Student: The target is the S4-like RNA binding protein from Acholeplasmataceae: MNQFIMNNEIMTLTQFLKVNDYINSGGEAKYFLKEYVVLVNGIVCDQRGKKLYPKDIVIVNNDEYILIYDQES

The starting antibody Fv is: VH: QITLKESGPTLVKPTQTLTLTCTFSGFSLDTSGVGVSWIRQPPGKALEWLASIWSGDRKFNNPSLKSRLTVTKDTSKNQVVLTMTNMDPVDTATYYCARPMGMYSDVADKNVWGQGTLVTVSS VL: DIQMTQSPSSLSTSVGDRVTITCRASQGISMFLAWYQQKPGKAPKLLIYAASSLVSGVASRFSGSGSGTDFTFTISSLQPEDVATYFCQQYYNGLWTFGQGTKLEIK

Co-folded model of the target and the binder:
Amino acid sequence: MNQFIMNNEIMTLTQFLKVNDYINSGGEAKYFLKEYVVLVNGIVCDQRGKKLYPKDIVIVNNDEYILIYDQES
Amino acid sequence: QITLKESGPTLVKPTQTLTLTCTFSGFSLDTSGVGVSWIRQPPGKALEWLASIWSGDRKFNNPSLKSRLTVTKDTSKNQVVLTMTNMDPVDTATYYCARPMGMYSDVADKNVWGQGTLVTVSS
Amino acid sequence: DIQMTQSPSSLSTSVGDRVTITCRASQGISMFLAWYQQKPGKAPKLLIYAASSLVSGVASRFSGSGSGTDFTFTISSLQPEDVATYFCQQYYNGLWTFGQGTKLEIK
Repeated sequence: MNQFIMNNEIMTLTQFLKVNDYINSGGEAKYFLKEYVVLVNGIVCDQRGKKLYPKDIVIVNNDEYILIYDQES
Repeated sequence: QITLKESGPTLVKPTQTLTLTCTFSGFSLDTSGVGVSWIRQPPGKALEWLASIWSGDRKFNNPSLKSRLTVTKDTSKNQVVLTMTNMDPVDTATYYCARPMGMYSDVADKNVWGQGTLVTVSS
Repeated sequence: DIQMTQSPSSLSTSVGDRVTITCRASQGISMFLAWYQQKPGKAPKLLIYAASSLVSGVASRFSGSGSGTDFTFTISSLQPEDVATYFCQQYYNGLWTFGQGTKLEIK
């Protein structure tokens, strides 16, 4: 399980995929989600604009992430 | 109101292929984050998940049965079809289709199961 | 893949008693565990999701706790209508598994 530190209390799945180098641009998200399995909190997600929050679990292919937001970190 | 109903044969002979149809209403498989799952229960025994199909045609099969299972959807008819090959008497069970639960209240409140259909596999 | 070990397999107790059922996952599943109630001849009914979140309309005597690998389901005061079989289910990775069930009876 990888820990991912958010800069804000909300980010989109596209931003998450880009920051973690799964895609190079936001335009690639649609095609990435069509080809690879992505789960958000145990639910299959193909929505590139899906909003992600602290404590969400995101699984991209087989890479597992817990999203963390800590204003003091 | 969300409903699901299983239909298909109730008696199948060993080695035959079982085909079950889940017809649902009150939701669409075009909606992101929505799926239909197949679960079975042998008489007096535990629930066993078989397969799920989600929006965007994402499919998951139980690894112990994966070579026997095919799940497909027809979104225009609000139907999901399960095909299970090489049936055996140990496959005798009640077969359910269900809308899966999720983490948040809007998804969990819409966890709904069909009534189930008993499929007997016998010579 | 992820095995769910549920205990006990059966339980007989009195109206008003506290009931505790446990599930253990063979690997960490975070909080993605559900509890179902099933009465004879009926489809399962979801009571609890995300380990501890009570489904709207479910009686407050039902509760769940745990994360990671060890999970507990509790009925704080058993009622006659709670006679059923209870199942846990993990939904961590899209490859669901159920516990073998706990048959609850009133003695």

Tutor: All structures and effects on binding here are computed predictions, not measurements.

Student: What does L:F32Y do in round one?

Tutor: L:Phe32, in CDR-L1, rests against Asn41 and Ile57. (H: and L: mark the heavy and light chains, unprefixed residues are the target's, and each chain is numbered sequentially.) Tyrosine is predicted to bind worse, so the starting design remains the baseline, the best so far. No reliable pose emerges, though the added hydroxyl may suit nonpolar Ile57 poorly.

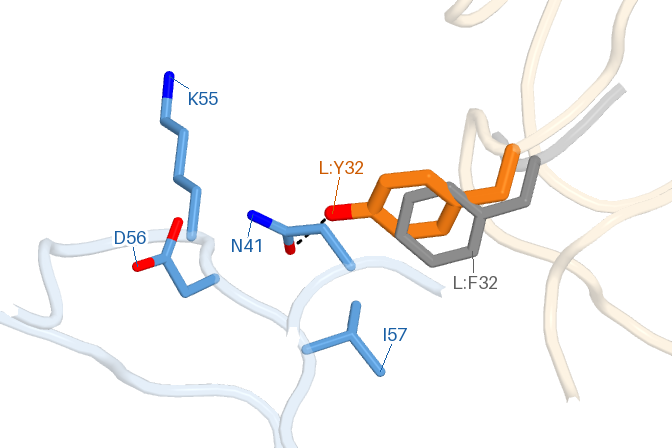
L:F32Y, with the old side chain gray, the new one orange, and target residues Asn41, Lys55, Asp56 and Ile57 blue. The close-ups each come from a single predicted structure, whose polar contacts are dashed; the text counts only contacts that most of the models share.

Student: What about H:R58D?

Tutor: H:Arg58, in CDR-H2, hydrogen-bonds to the backbone of Leu33, Lys34 and Tyr36 and touches Val44. The charge reversal is predicted to be harmless but no gain, and is not kept. Aspartate lies against Val37 and Val44, while H:Ser55 gains a hydrogen bond to Asp46, perhaps offsetting the lost bonds.

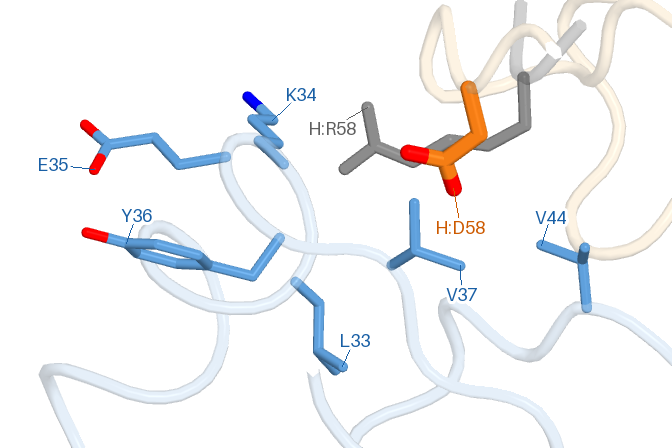
H:R58D beside Leu33, Lys34, Tyr36, Val37 and Val44.

Student: And L:Y91T?

Tutor: L:Tyr91, in CDR-L3, only grazes Asn41 and Gly42. Predicted affinity falls with threonine, so tyrosine stays. The variant cannot be placed confidently, and such light contacts do not explain the loss.

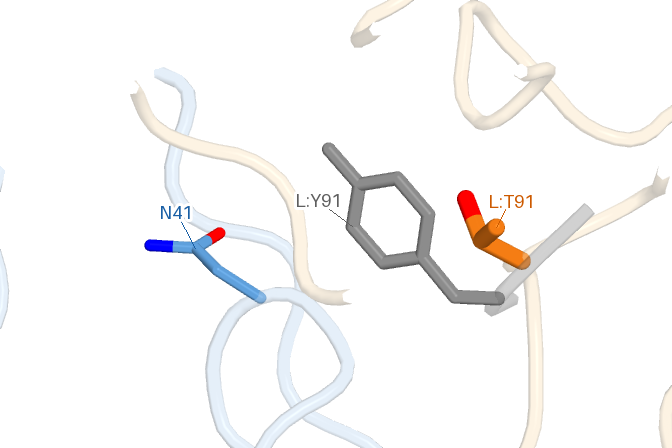
L:Y91T near Asn41.

Student: How does H:M103L fare?

Tutor: H:Met103, in CDR-H3, just brushes Asn41. Leucine is predicted to improve binding and joins the baseline. It packs against Ile43, where a branched hydrophobic side chain may fit better than flexible methionine. Asp46 gains a hydrogen bond from H:Ser55 and a salt bridge with H:Arg58. Meanwhile, that arginine releases the backbone of Lys34 and Tyr36, and H:Trp54 loses Ile43.

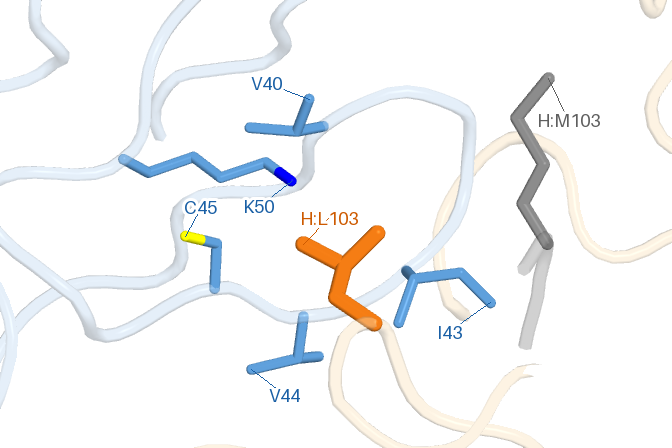
H:M103L among Val40, Ile43, Val44, Cys45 and Lys50, with the old binder laid onto the new pose.

Student: What happens with H:F60Y?

Tutor: H:Phe60, in CDR-H2, covers Val37 and Val44. The mutation is predicted to be very harmful and is dropped. There is no dependable pose, but a hydroxyl pressed against two valines would probably lack a hydrogen-bond partner.

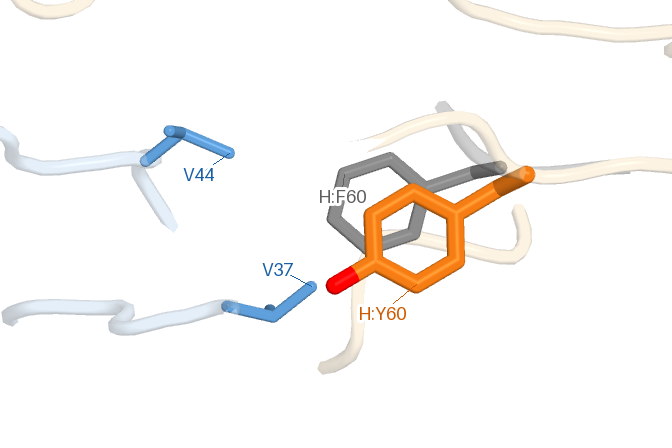
H:F60Y by Val37 and Val44, overlaid on the earlier pose.

Student: What does L:F32N do?

Tutor: It removes the ring that meets Asn41 and Ile57. Predicted affinity falls sharply, and the baseline stands. The new contacts are uncertain, but a small polar amide is likely a poor partner for isoleucine.

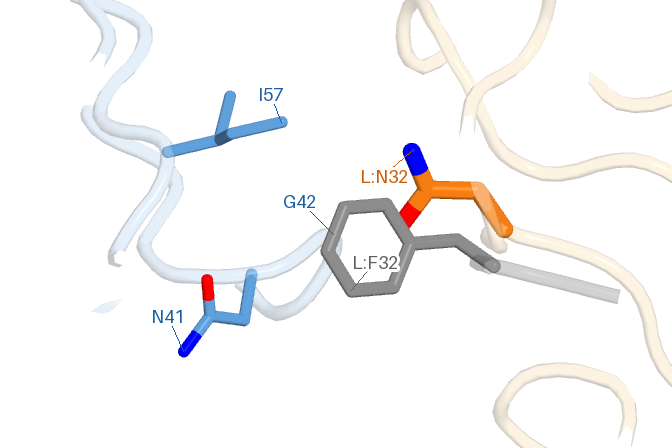
L:F32N by Asn41, Gly42 and Ile57, overlaid on the earlier pose.

Student: And L:F32Y together with L:Y91I?

Tutor: In this baseline, L:Phe32 contacts Asn41 and Ile57, and L:Tyr91 leans on Gly42 and Ile43. The pair is predicted to bind far worse and is discarded. With no trustworthy pose, this round cannot apportion the loss between the added hydroxyl and the removed ring.

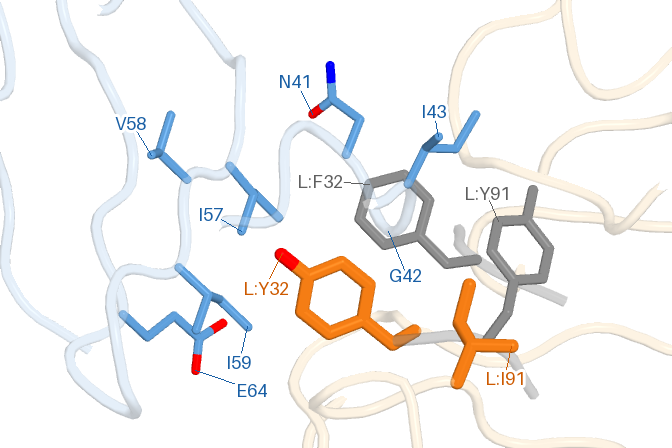
L:F32Y and L:Y91I with Asn41, Gly42, Ile43, Ile57, Ile59 and Glu64.

Student: What about L:F32D?

Tutor: Aspartate replaces the same ring beside Asn41 and Ile57. It is predicted to impair binding severely and is not kept. Its placement is unresolved, but burying a charge against Ile57 would plausibly be costly.

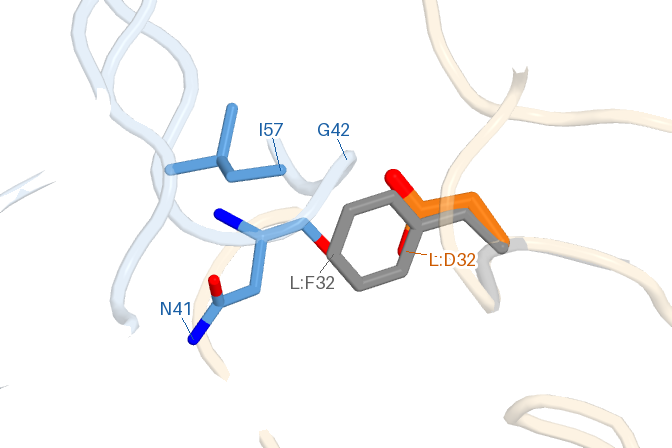
L:F32D near Asn41, Gly42 and Ile57, superposed on the earlier pose.

Student: How does L:Y91N turn out?

Tutor: The tyrosine sits against Gly42 and Ile43. Asparagine is predicted to bind worse, leaving the baseline unchanged. It makes no lasting target contact, and the pose shifts. H:Ser55 and H:Arg58 lose Asp46, while H:Ser32 reaches Gln47, H:Trp54 regains Ile43 and H:Arg58 regains the Lys34 backbone. Since threonine also fares poorly, the large ring may help orient the antibody.

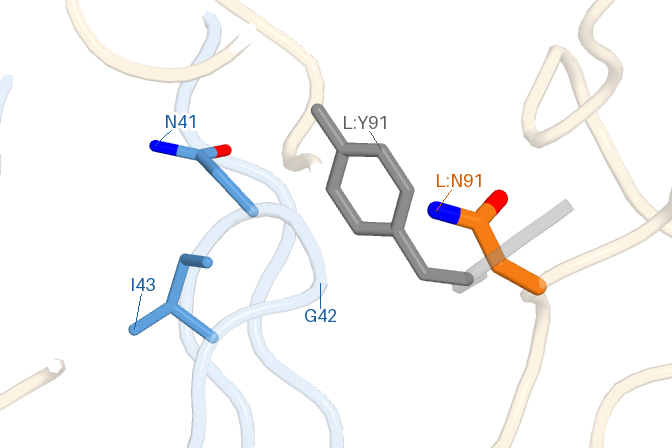
L:Y91N beside Asn41, Gly42 and Ile43.

Student: What comes of H:S55D with L:F32W?

Tutor: H:Ser55, in CDR-H2, hydrogen-bonds to Asp46, and L:Phe32 touches Asn41 and Ile57. Predicted affinity falls steeply, so neither mutation is carried forward. No clear pose results. Aspartate might repel Asp46 and tryptophan might be too bulky, but neither is tested alone.

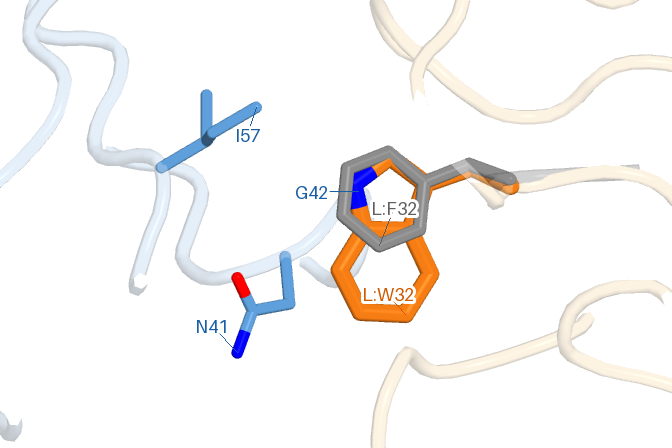
L:F32W with Asn41, Gly42 and Ile57, overlaid on the earlier pose.

Student: And H:S55R with H:L103M?

Tutor: The serine bonds to Asp46, and the leucine contacts Ile43. Together the mutations are predicted to be very harmful, and both are dropped. The pose is uncertain. Restoring methionine undoes an earlier gain, and arginine may be too long for this spot despite its complementary charge.

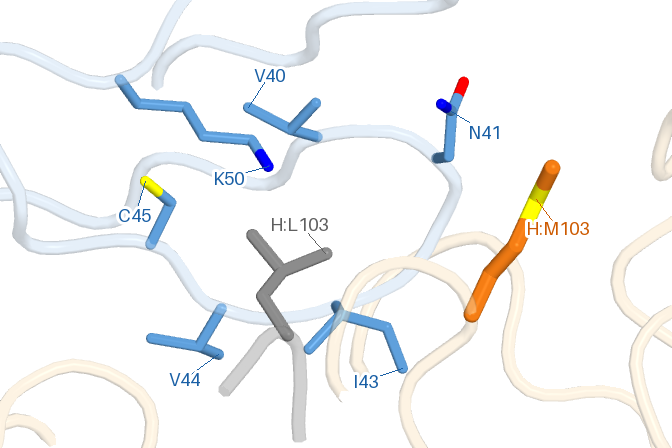
H:L103M among Val40, Asn41, Ile43, Cys45 and Lys50, superposed on the earlier pose.

Student: What does L:F32Y do alone on the current baseline?

Tutor: The phenylalanine still meets Asn41 and Ile57. Tyrosine is predicted to bind much worse and is set aside. Again there is no reliable pose, but the hydroxyl seems unwelcome with either H:Met103 or H:Leu103.

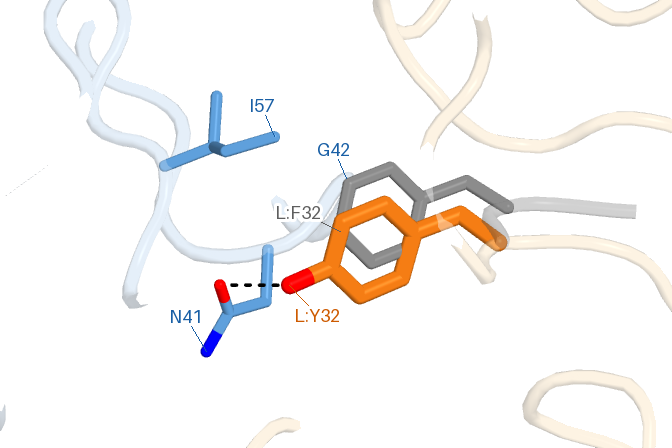
L:F32Y next to Asn41, Gly42 and Ile57.

Student: How about H:R58K?

Tutor: Here the arginine bonds to the Leu33 backbone, touches Tyr36 and Val44, and forms a salt bridge with Asp46. Predicted affinity rises with lysine, making this the new baseline. Lysine gives up the salt bridge, keeps Val44 and hydrogen-bonds to the backbone of Leu33, Lys34 and Tyr36. Elsewhere, H:Ser32 picks up Gln47, H:Trp54 Ile43 and H:Leu103 Val40, while L:Tyr91 loses Ile43.

Lysine's compact charged tip may suit the backbone carbonyls. Yet aspartate is tolerated in the starting design, so overall fit may matter more than charge.

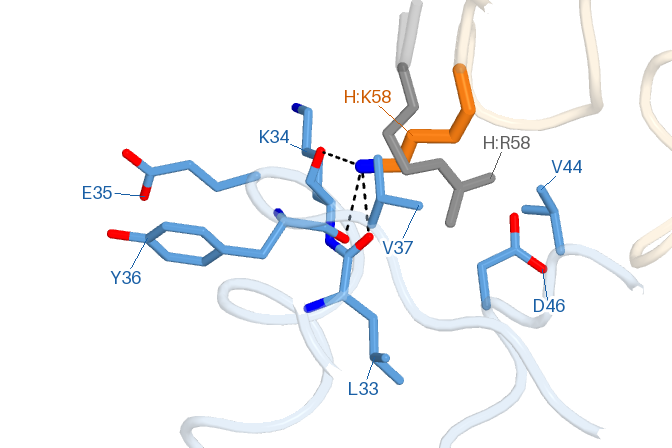
H:R58K with Leu33, Lys34, Tyr36, Val44 and Asp46.

Student: What happens with H:V107T plus L:F32L?

Tutor: H:Val107, in CDR-H3, has no consistent target contact, while L:Phe32 lies against Asn41 and Ile57. The pair is predicted to improve binding greatly, and both enter the baseline. Threonine likewise makes no steady contact, and leucine keeps both partners. H:Ser32 gains a hydrogen bond to Gln47, H:Leu103 trades Val40 for Gln47, and H:Tyr104 meets Lys50. The bonds from H:Ser55 to Asp46 and H:Lys58 to Lys34 disappear.

A smaller, still nonpolar side chain by Ile57 may let the antibody settle differently, but threonine could also reshape CDR-H3, so neither earns the credit alone.

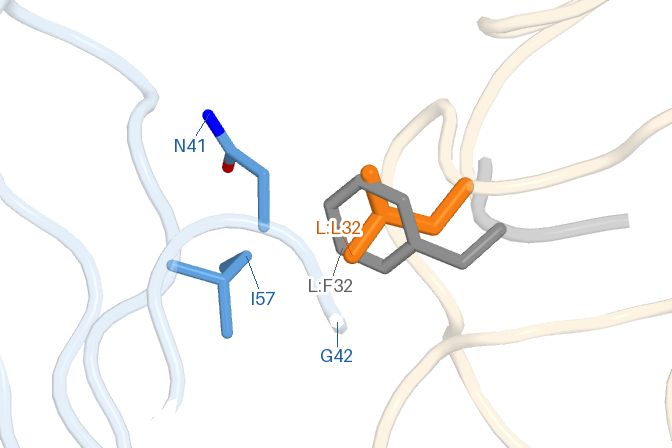
L:F32L beside Asn41, Gly42 and Ile57.

Student: And H:G56S with L:Y91F?

Tutor: H:Gly56, in CDR-H2, has no stable target contact, and L:Tyr91 now only skims Asn41 and Gly42. The combination is predicted to impair binding and is not kept. Serine touches Asp46, and phenylalanine skims the same residues as tyrosine. H:Lys58 adds contacts with Lys34 and Tyr36, but H:Ser32 loses its bond to Gln47, and H:Leu103 leaves Ile43 and Cys45 for Asn41. That lost hydrophobic packing may be the cost, and either mutation could cause it.

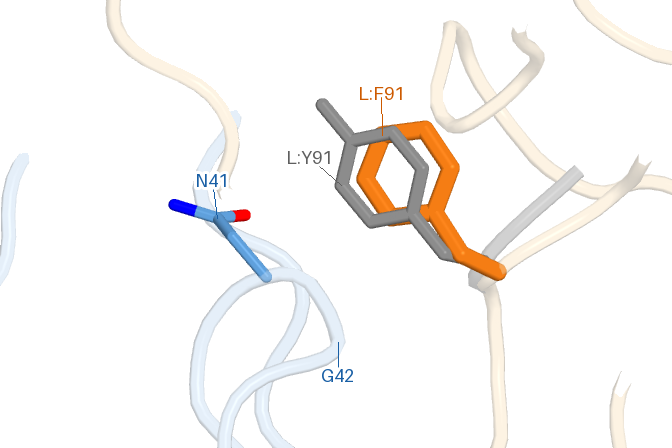
L:Y91F near Asn41 and Gly42.

Student: Where does that leave the design?

Tutor: The best design carries H:R58K, H:M103L, H:V107T and L:F32L. It is predicted to bind far better than the start, with a confidently modelled interface: VH: QITLKESGPTLVKPTQTLTLTCTFSGFSLDTSGVGVSWIRQPPGKALEWLASIWSGDKKFNNPSLKSRLTVTKDTSKNQVVLTMTNMDPVDTATYYCARPMGLYSDTADKNVWGQGTLVTVSS VL: DIQMTQSPSSLSTSVGDRVTITCRASQGISMLLAWYQQKPGKAPKLLIYAASSLVSGVASRFSGSGSGTDFTFTISSLQPEDVATYFCQQYYNGLWTFGQGTKLEIK

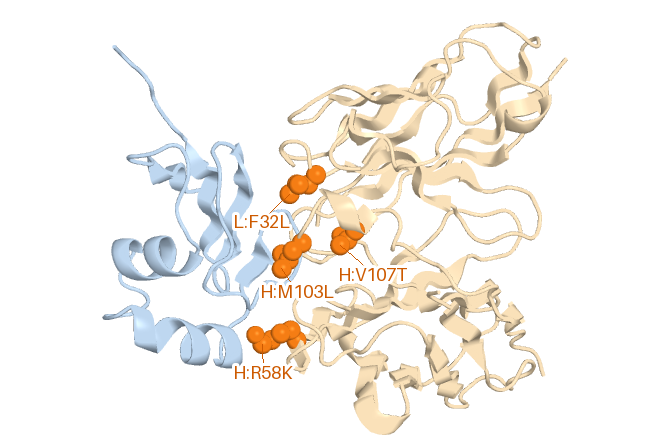
The whole final complex, with the target pale blue, the binder pale orange and side chains that differ from the start as orange spheres.

Student: What does this target want from a binder?

Tutor: The predictions favor nonpolar cover over two patches. On one, H:Trp54, H:Phe60 and H:Leu103 share Val37, Ile43, Val44 and Cys45. On the other, L:Leu32, adopted alongside H:Thr107, joins L:Ser30 and L:Tyr92 around Ile57. Hydrogen bonds complete the interface: H:Lys58 to the backbone of Leu33 and Tyr36, H:Ser32 to Asp46 and Gln47, H:Tyr104 to Gln47, and L:Tyr92 to Glu64.

They disfavor polar or acidic groups at L:32, a hydroxyl at H:60, and small polar replacements for L:Tyr91. Charged residues at H:55 and tryptophan at L:32 also look risky, though that evidence comes only from paired mutations.